# Tuning an antibody Fv against a Eubacteriales carrier domain protein

Target, a carrier domain-containing protein from Eubacteriales: MTRQEILEKAIAEVYDCAPDLEGKELTEDTVINTDTGIDSMGLTLIICRLEAVFDVKIPHRQWQEIQTLGDVVDAFEKRLK

Starting antibody Fv: VH: QVQLVQSGAEVKKPGSSVKVSCKASGGISIKAMVSWVRQAPGQGLEWMGWINLLFGRTNYAQKFQGRVIITADESSNTAYMELNSLKSEDTAVYYCAKNSLIDNPSTRKLDLIPLAIWGQGTMVTVSS VL: DIVLTQTPLSLPVSLGDQASISCRSSQSVVLSNGRVQLHWYLQKPGQSPKLLIYKVSNRLSGVPDRFSGSGSGTDFTLKISRVEAEDLGVYFCSQYDSSEQITFGAGTKLELK

Modelled complex:
Amino acid sequence: MTRQEILEKAIAEVYDCAPDLEGKELTEDTVINTDTGIDSMGLTLIICRLEAVFDVKIPHRQWQEIQTLGDVVDAFEKRLK
Amino acid sequence: QVQLVQSGAEVKKPGSSVKVSCKASGGISIKAMVSWVRQAPGQGLEWMGWINLLFGRTNYAQKFQGRVIITADESSNTAYMELNSLKSEDTAVYYCAKNSLIDNPSTRKLDLIPLAIWGQGTMVTVSS
Amino acid sequence: DIVLTQTPLSLPVSLGDQASISCRSSQSVVLSNGRVQLHWYLQKPGQSPKLLIYKVSNRLSGVPDRFSGSGSGTDFTLKISRVEAEDLGVYFCSQYDSSEQITFGAGTKLELK
């Protein structure tokens, strides 16, 4: 699974949780919450959905370090290696 | 059986503080969102705040901002609510409630629903 | 804060009756980010509240199909097609808003005539 493939899946879940972002380009630099309006409950759901998609578990300690979409991708890329 | 078990009833004087515990068991983790809700005798439900240990975040209802402290201890799988500067109007049953991940059969996607699992409640009586 | 107004506050019924409970919000609970977090709970006497319906219309597993939820925008309804004795108690609606705040309606007591 490439980094780009992980990013595309993460972006899809962000759009599903916040459909009003459709048309806005999301990148690894996108700051979750500030740039998307997604709160901690929404981010919890996104990560849980991605864990199910990729069949991996992100250590809970890493969740606290997540601020951007790039951080989400980093966390999953580390587990998928 | 999945359960949230709360500490026992308390009687407090005005101006003091109370700290109520909520221990999760049966495979439930308190790491995701745990809320505290109170109910005065004969009254409705009043949300006080939540903690999400996964992100180290808390959020409080404006009414309780400055008086309530919600914490959690991952090692004991226990959440806590401390309410300071107690008044007689704080007499209530205090509940903890936890989110649940629910697999929606129609969409085949997970939904995260707050306040899905509730503790038994803790009566706190504030009287002089 | 979003205020949820439930009507009626007391709903006397006979067993077998159809019951309808309204929950109206002071602002749309369909937020600009598309989330809808409008839920229904039943609190039986001496018990903790229990979730019945989540996200407007989804019945929790084990909830009888005589319960249904509907609505949009600011107007939401819980219906019970045939009231049974186990359905008696206080029904609350709740919402989770964009400020991560939760509020409840005042409750509707479903009780025998």
């Amino acid at each position: 699974m490439t980094r780009q493939e992980i990013l595309e899946k993460a972006i899809a879940e962000v759009y599903d949780c916040a459909p009003d972002l459709e048309g806005k380009e999301l990148t690894e630099d996108t700051v979750i919450n500030t740039d998307t309006g997604i709160d901690s409950m929404g981010l919890t759901l996104i990560i849980c959905r991605l864990e199910a998609v990729f069949d991996v578990k992100i250590p809970h300690r890493q969740w606290q370090e997540i601020q951007t979409l790039g951080d989400v991708v980093d966390a999953f890329e580390k587990r998928l290696k | 059986q999945v359960q949230l078990v709360q500490s026992g009833a308390e009687v407090k004087k005005p101006g003091s503080s109370v700290k109520v515990s909520c221990k999760a068991s049966g495979g439930i983790s308190i790491k995701a969102m745990v809320s505290w809700v109170r109910q005065a005798p004969g009254q409705g439900l009043e949300w006080m705040g939540w903690i999400n240990l996964l992100f180290g975040r808390t959020n409080y209802a404006q009414k309780f901002q400055g008086r309530v402290i919600i914490t959690a201890d991952e090692s004991s799988n226990t959440a806590y609510m401390e309410l300071n500067s107690l008044k007689s109007e704080d007499t209530a049953v205090y509940y903890c409630a936890k989110n649940s991940l629910i697999d929606n059969p129609s969409t085949r996607k997970l939904d995260l629903i707050p306040l899905a699992i509730w503790g038994q409640g803790t009566m706190v009586t504030v009287s002089s | 804060d979003i205020v949820l107004t439930q009507t009626p506050l007391s709903l006397p019924v006979s067993l077998g009756d159809q019951a309808s409970i309204s929950c109206r919000s002071s602002q749309s609970v369909v937020l600009s980010n598309g989330r809808v977090q409008l839920h229904w709970y039943l609190q039986k006497p001496g018990q903790s509240p229990k979730l019945l319906i989540y996200k407007v219309s989804n019945r929790l597993s084990g909830v009888p199909d005589r319960f249904s939820g509907s609505g949009s925008g600011t107007d939401f309804t819980l219906k019970i097609s045939r009231v049974e004795a186990e359905d008696l108690g206080v029904y609350f609606c709740s919402q989770y808003d964009s400020s991560e705040q939760i509020t409840f309606g005042a409750g509707t007591k479903l009780e025998l005539k």

The site centred on the target helix running from Ser40 to Ala52, with Asp39 in the loop before it. His60, Trp63 and Gln64 lay to one side, and the stretch from Glu13 to Asp20 to the other.

All structures and binding outcomes here were computed, and none was measured. Numbering is sequential along each chain. Antibody residues are marked heavy-chain or light-chain, and unmarked residues belong to the target. The parent sequence means the best design up to that point.

## CDR-H2 and the surrounding loops

The first mutant was heavy-chain L53P, where the leucine hydrogen-bonded to Gln64 through its backbone. One would expect this variant to bind about as tightly as the parent sequence. Proline kept that bond, which presumably did not need the leucine side chain.

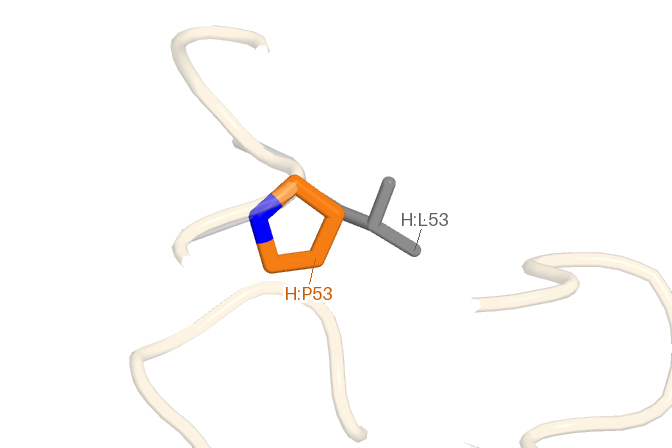
Heavy-chain L53P, with the old side chain gray and the new one orange; target residues are blue in close-ups, but none is near enough to appear here. Only one of the repeated predictions is pictured each time, with dashes for its possible hydrogen bonds; only those that persist from model to model count as bonds in the text.

In heavy-chain L54T/F55L/D111A, the original leucine had packed against His60 and Trp63, the phenylalanine against Ser40, Leu43, Thr44 and Trp63, and the aspartate had formed a salt bridge with Arg49. Here predicted binding fell. Threonine lost His60, the new leucine lost Thr44, and alanine gave up the salt bridge. Any of these losses could have contributed.

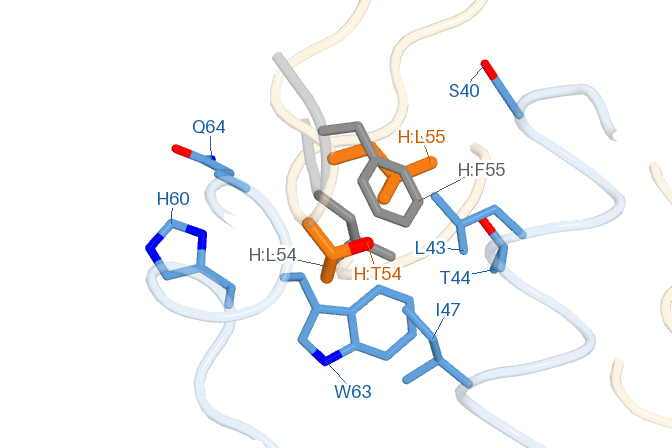
Heavy-chain L54T and F55L with target Ser40, Leu43, Thr44, His60 and Trp63.

Heavy-chain G56R/L110Y came with light-chain S32Q. The glycine had grazed Gln64, the leucine had packed on Arg49 and bonded to it through its backbone, and the serine had barely reached Asp20. Modelled recognition of the target was intact. Arginine bonded to Gln64, while heavy-chain Leu53 stopped doing so. Tyrosine kept the backbone bond but packed on Ala52 instead, and glutamine remained peripheral. Gains and losses may have cancelled.

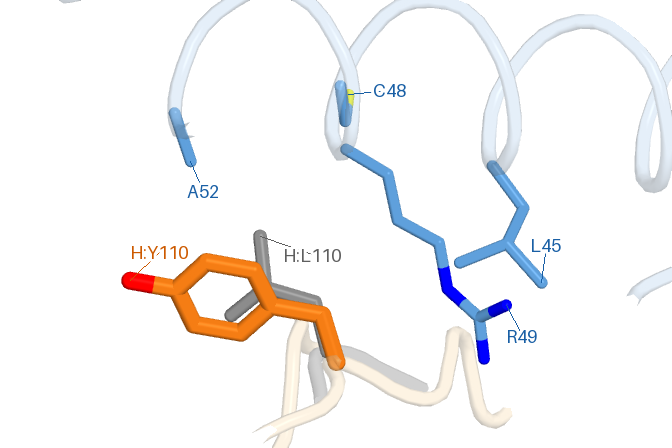
Heavy-chain L110Y with target Leu45, Cys48, Arg49 and Ala52.

Heavy-chain N52M/F55Q/K109Y replaced an asparagine near Ser40 and Thr44, the phenylalanine against Leu43 and Trp63, and a lysine salt-bridged to Glu13 and Asp16. Per the model, this probably impaired recognition. Methionine packed on Ser40 and Met41, and glutamine hydrogen-bonded to Ser40 and Thr44, but tyrosine only brushed Asp16. The new contacts apparently could not make up for the lost hydrophobic packing and charge pairing.

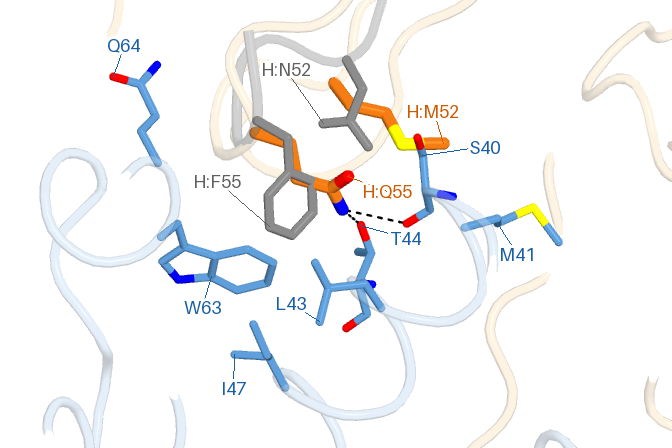
Heavy-chain N52M and F55Q with target Ser40, Met41, Leu43, Thr44 and Trp63.

## CDR-L1 and the Met41 patch

Light-chain N33G removed a side chain that rested on Ala18. After this substitution, computed affinity was about the same. Glycine only skimmed Cys17 through Asp20, suggesting that the contact had been worth little.

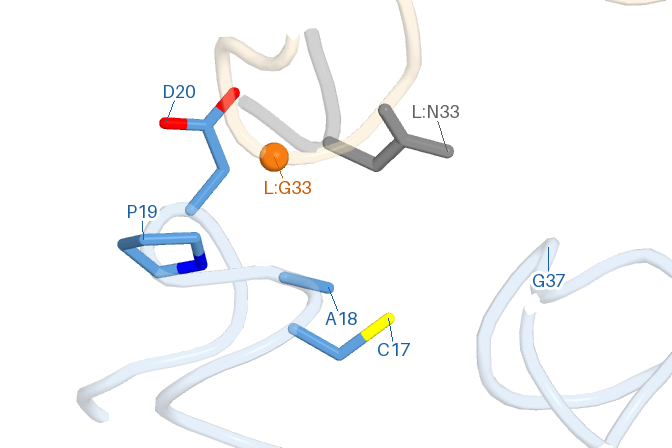
Light-chain N33G with target Cys17, Ala18, Pro19 and Asp20.

In heavy-chain M33F/R57L/L112I, the methionine had packed on Met41, the arginine had no steady contact, and the leucine had covered Met41, Thr44 and Leu45. This variant was a stronger predicted binder and became the parent sequence. Phenylalanine packed on both Ser40 and Met41, the new leucine grazed Ser40, and isoleucine kept the existing contacts. Light-chain Glu100 gained a bond to the Met41 backbone, while light-chain Tyr96 lost one to Asp39. A broad, rigid ring plausibly suited this end of the helix, though the substitutions were not separated here.

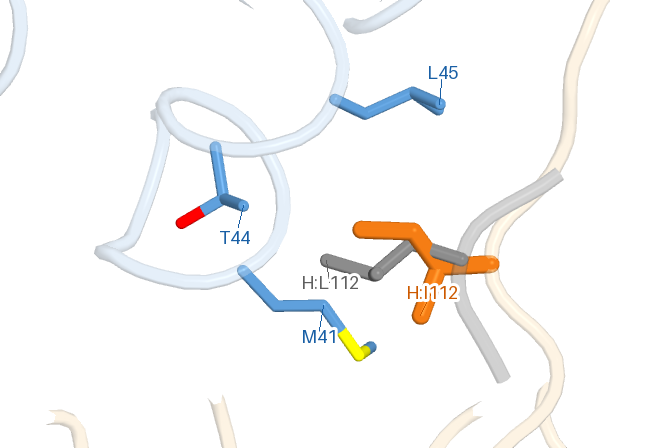
Heavy-chain L112I with target Met41, Thr44 and Leu45.

Heavy-chain K31Y/L53P was combined with light-chain N33S. The lysine had packed against and bonded to His60, the leucine backbone had bonded to Gln64, and the asparagine had touched Ala18. One would expect binding on a par with the parent sequence. Tyrosine still packed on His60, without the hydrogen bond, and proline and serine preserved the other contacts, which may explain the tolerance.

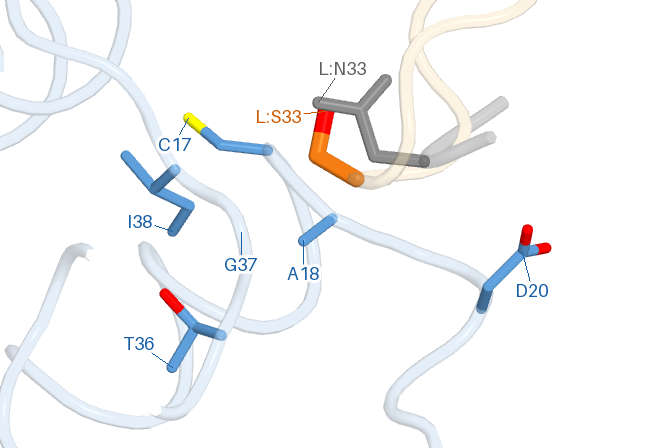
Light-chain N33S with target Cys17, Ala18 and Asp20.

## The Leu43 and Arg49 sides of the helix

Heavy-chain L54F/F55Q/K109V changed the leucine on His60 and Trp63, the phenylalanine on Leu43, Thr44 and Trp63, and the lysine paired with Glu13. Here modelled binding dropped. The new phenylalanine packed on Thr44 and Trp63 but left His60, glutamine touched Ser40 and Leu43, and valine packed on Arg49 with no salt bridge. As in the earlier F55Q mutant, a polar residue on a greasy patch coincided with loss of the lysine, so their costs could not be told apart.

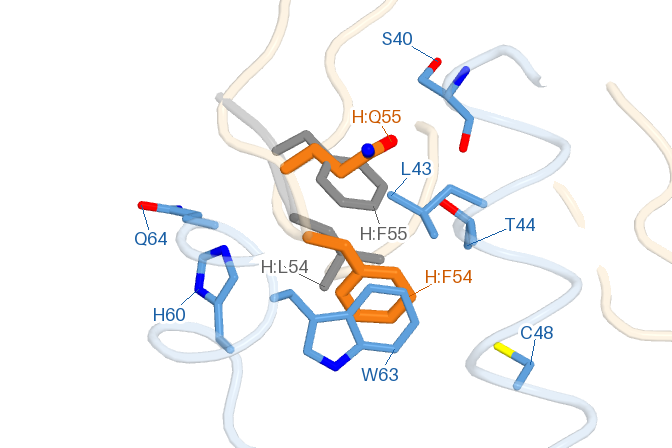
Heavy-chain L54F and F55Q with target Ser40, Leu43, Thr44, His60 and Trp63.

Heavy-chain L110E replaced the leucine that lay against Arg49 and bonded to it through the backbone. Predicted recognition was poorer. Glutamate kept the backbone bond but neither packed on Arg49 nor formed a salt bridge with it. Since tyrosine had been tolerated in an earlier combination, this position probably favored nonpolar bulk over a complementary charge.

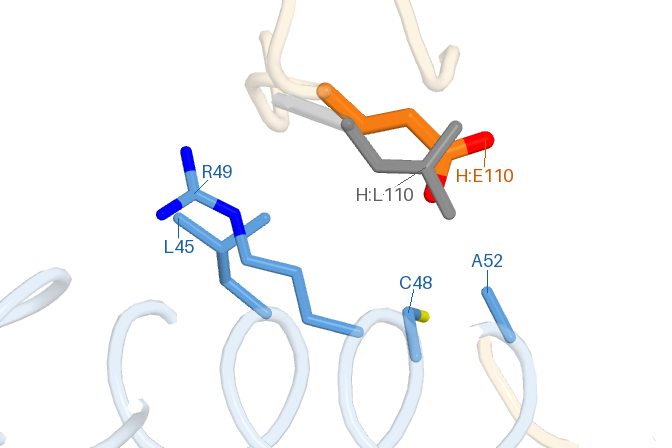
Heavy-chain L110E with target Leu45, Cys48, Arg49 and Ala52.

Heavy-chain F55L was then tried alone, removing the ring that touched Leu43, Thr44 and Trp63. Per the model, it probably enhanced recognition, and it was carried into the parent sequence. Leucine packed on Ser40 and Leu43, while heavy-chain Phe33 gained Thr44 and heavy-chain Leu54 gained Ile47. The smaller side chain seemed to let its neighbors settle against the helix, despite some lost light-chain contacts. Its earlier showing in a weaker mutant may have reflected the accompanying substitutions or the different parent.

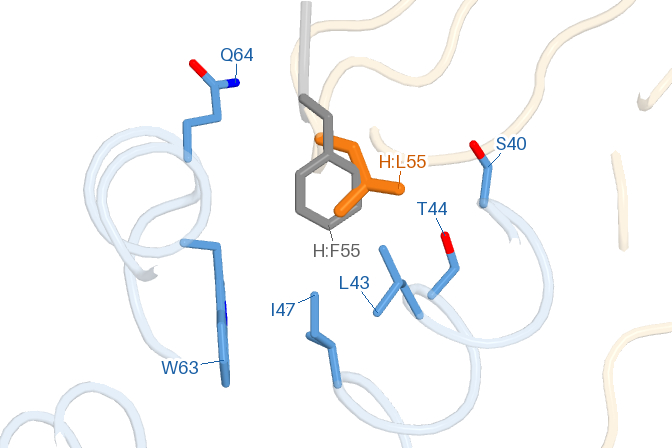
Heavy-chain F55L with target Ser40, Leu43, Thr44, Ile47 and Trp63.

## Around Thr44 and His60

Heavy-chain N52D altered the asparagine that hydrogen-bonded to Thr44. After this substitution, computed affinity was lower. Aspartate kept the bond, but heavy-chain Leu54 lost its packing on Trp63. A likely cost was placing a charge, which is hard to strip of water, among hydrophobic residues.

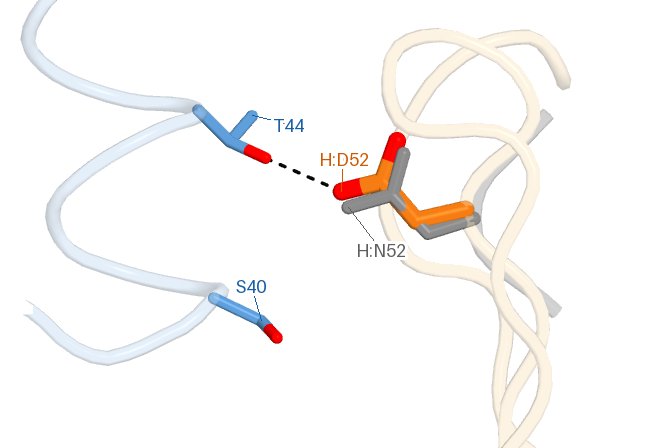
Heavy-chain N52D with target Ser40 and Thr44.

Heavy-chain L53P returned in a parent sequence whose leucine backbone now bonded to both His60 and Gln64. This variant was a weaker predicted binder. Only the Gln64 bond survived, and heavy-chain Lys31, Phe33 and Leu54 lost packing on His60, Thr44 and Ile47, respectively. Proline had been tolerated earlier, so the loop's new fit was probably more sensitive to backbone geometry.

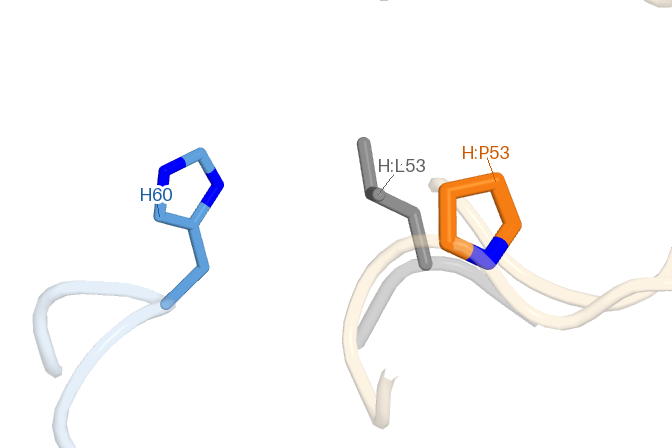
Heavy-chain L53P with target His60.

Heavy-chain I112L reverted the isoleucine covering Met41, Thr44 and Leu45. One would expect this variant to bind just as tightly as the parent sequence, which was retained. Leucine held Thr44 and Leu45 but not Met41. Either isomer seemed adequate, hinting that the earlier gain owed more to heavy-chain M33F or R57L.

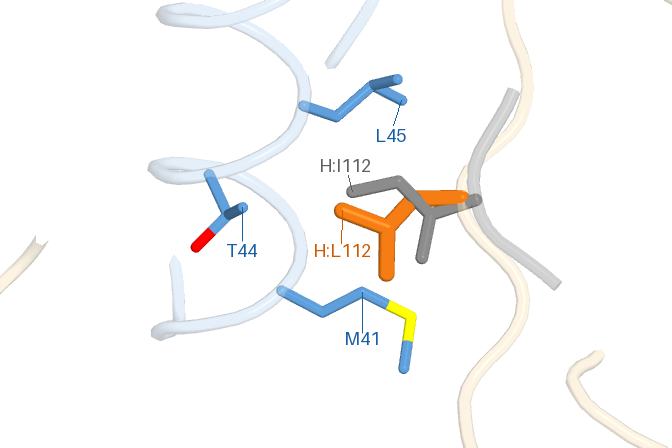
Heavy-chain I112L with target Met41, Thr44 and Leu45.

Heavy-chain I30D/L53P came with light-chain S32V. The isoleucine had no steady contact, the leucine backbone held His60 and Gln64, and the serine grazed Asp20. Here predicted binding declined. Aspartate and valine added no real contact, and heavy-chain Lys31 left His60 and paired with Glu51. The losses matched those of L53P alone, making proline the likeliest cause.

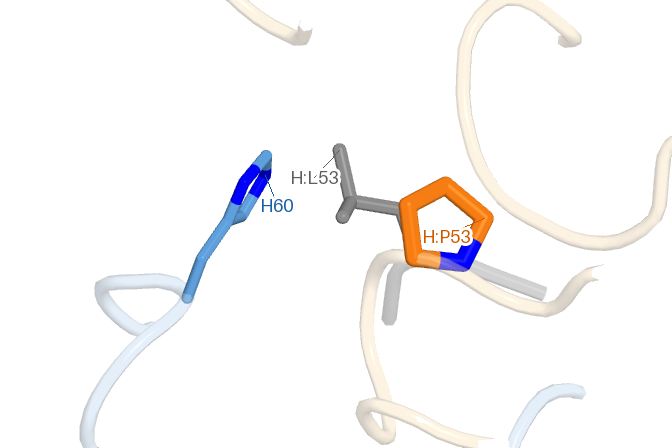
Heavy-chain L53P, from the combined mutant, with target His60.

Heavy-chain F33Y/L53I/D111S changed the ring on Ser40, Met41 and Thr44, the same leucine, and an aspartate that by then only brushed Leu45. Modelled recognition was poorer. Tyrosine hydrogen-bonded to Ser40 and the Met41 backbone but lost Thr44, and serine made only glancing contacts. Isoleucine lost the His60 bond, as proline had, and heavy-chain Leu54 again left Ile47. The extra polar bonds apparently did not offset the disturbed packing.

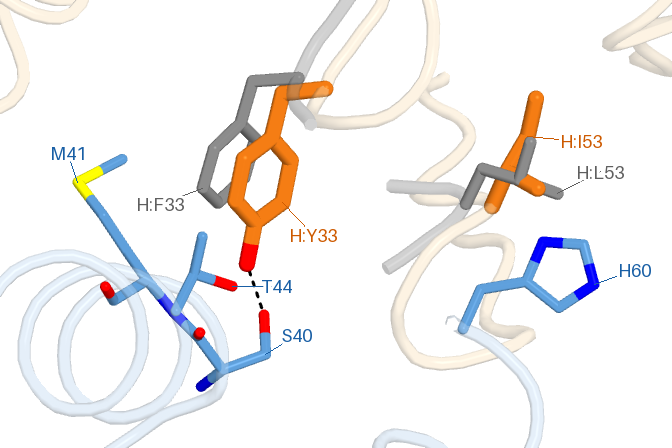
Heavy-chain F33Y and L53I with target Ser40, Met41, Thr44 and His60.

## Along the helix from Cys48 to Ser40

Heavy-chain L101R replaced the leucine packed on Cys48. Per the model, this probably impaired recognition. Arginine barely reached Cys48, although heavy-chain Leu110 picked up that contact. A charged side chain was likely a poor match for this nonpolar spot near Arg49.

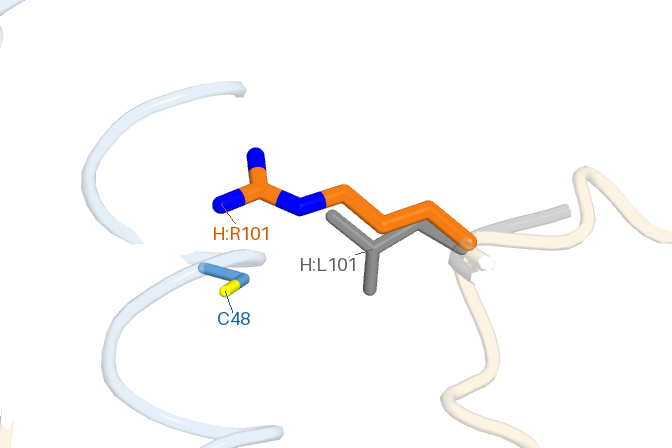
Heavy-chain L101R with target Cys48.

In heavy-chain A32I/F33L/L55F, the alanine had grazed Thr44, the phenylalanine had covered Ser40, Met41 and Thr44, and the leucine had packed on Ser40 and Leu43. After these substitutions, computed affinity was lower. Isoleucine added nothing, and the new leucine hardly touched Met41. The restored phenylalanine regained Thr44 and Trp63, but heavy-chain Leu54 lost Ile47. Shrinking one side chain and undoing F55L probably both hurt.

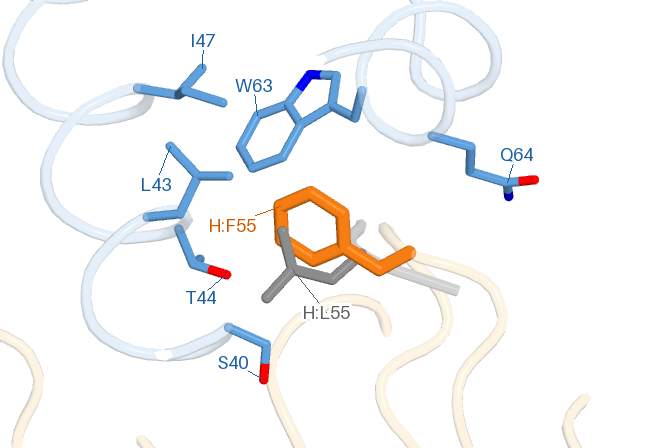
Heavy-chain L55F with target Ser40, Leu43, Thr44, Ile47 and Trp63.

## What the target wants from a binder

The best design carried heavy-chain M33F/F55L/R57L/L112I. It was predicted to bind far better than the starting Fv, with moderate confidence in the modelled interface.

Final sequence: VH: QVQLVQSGAEVKKPGSSVKVSCKASGGISIKAFVSWVRQAPGQGLEWMGWINLLLGLTNYAQKFQGRVIITADESSNTAYMELNSLKSEDTAVYYCAKNSLIDNPSTRKLDIIPLAIWGQGTMVTVSS VL: DIVLTQTPLSLPVSLGDQASISCRSSQSVVLSNGRVQLHWYLQKPGQSPKLLIYKVSNRLSGVPDRFSGSGSGTDFTLKISRVEAEDLGVYFCSQYDSSEQITFGAGTKLELK

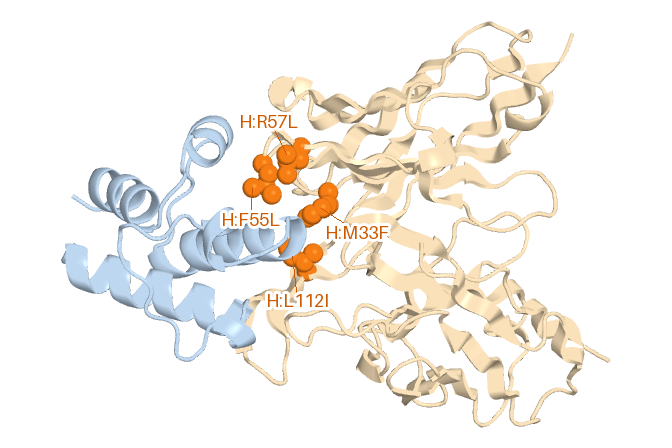
The final complex, with the target pale blue, the binder pale orange and the side chains that differ from the start as orange spheres.

The predictions favored close hydrophobic packing along the helix from Ser40 to Cys48. On the heavy chain, that meant phenylalanine at 33 over Ser40, Met41 and Thr44, leucines at 54 and 55 by Ile47 and Leu43, leucine at 101 on Cys48, nonpolar bulk at 110, and either leucine or isoleucine at 112.

Around that core, they favored neutral heavy-chain Asn52 at Thr44 and heavy-chain Leu53, whose backbone held His60 and Gln64. Heavy-chain Lys109, paired with Glu13 and Asp16, looked worth keeping, though it was never changed alone. Light-chain Tyr96 and Glu100 contacted Met41 and Ser40 but went untested, while light-chain position 33 tolerated small residues.

The predictions disfavored new charges at heavy-chain positions 52, 101 and 110, and proline at 53 once the loop had settled against His60. Mutants that traded packing on the helix for extra hydrogen bonds also fared worse in the model.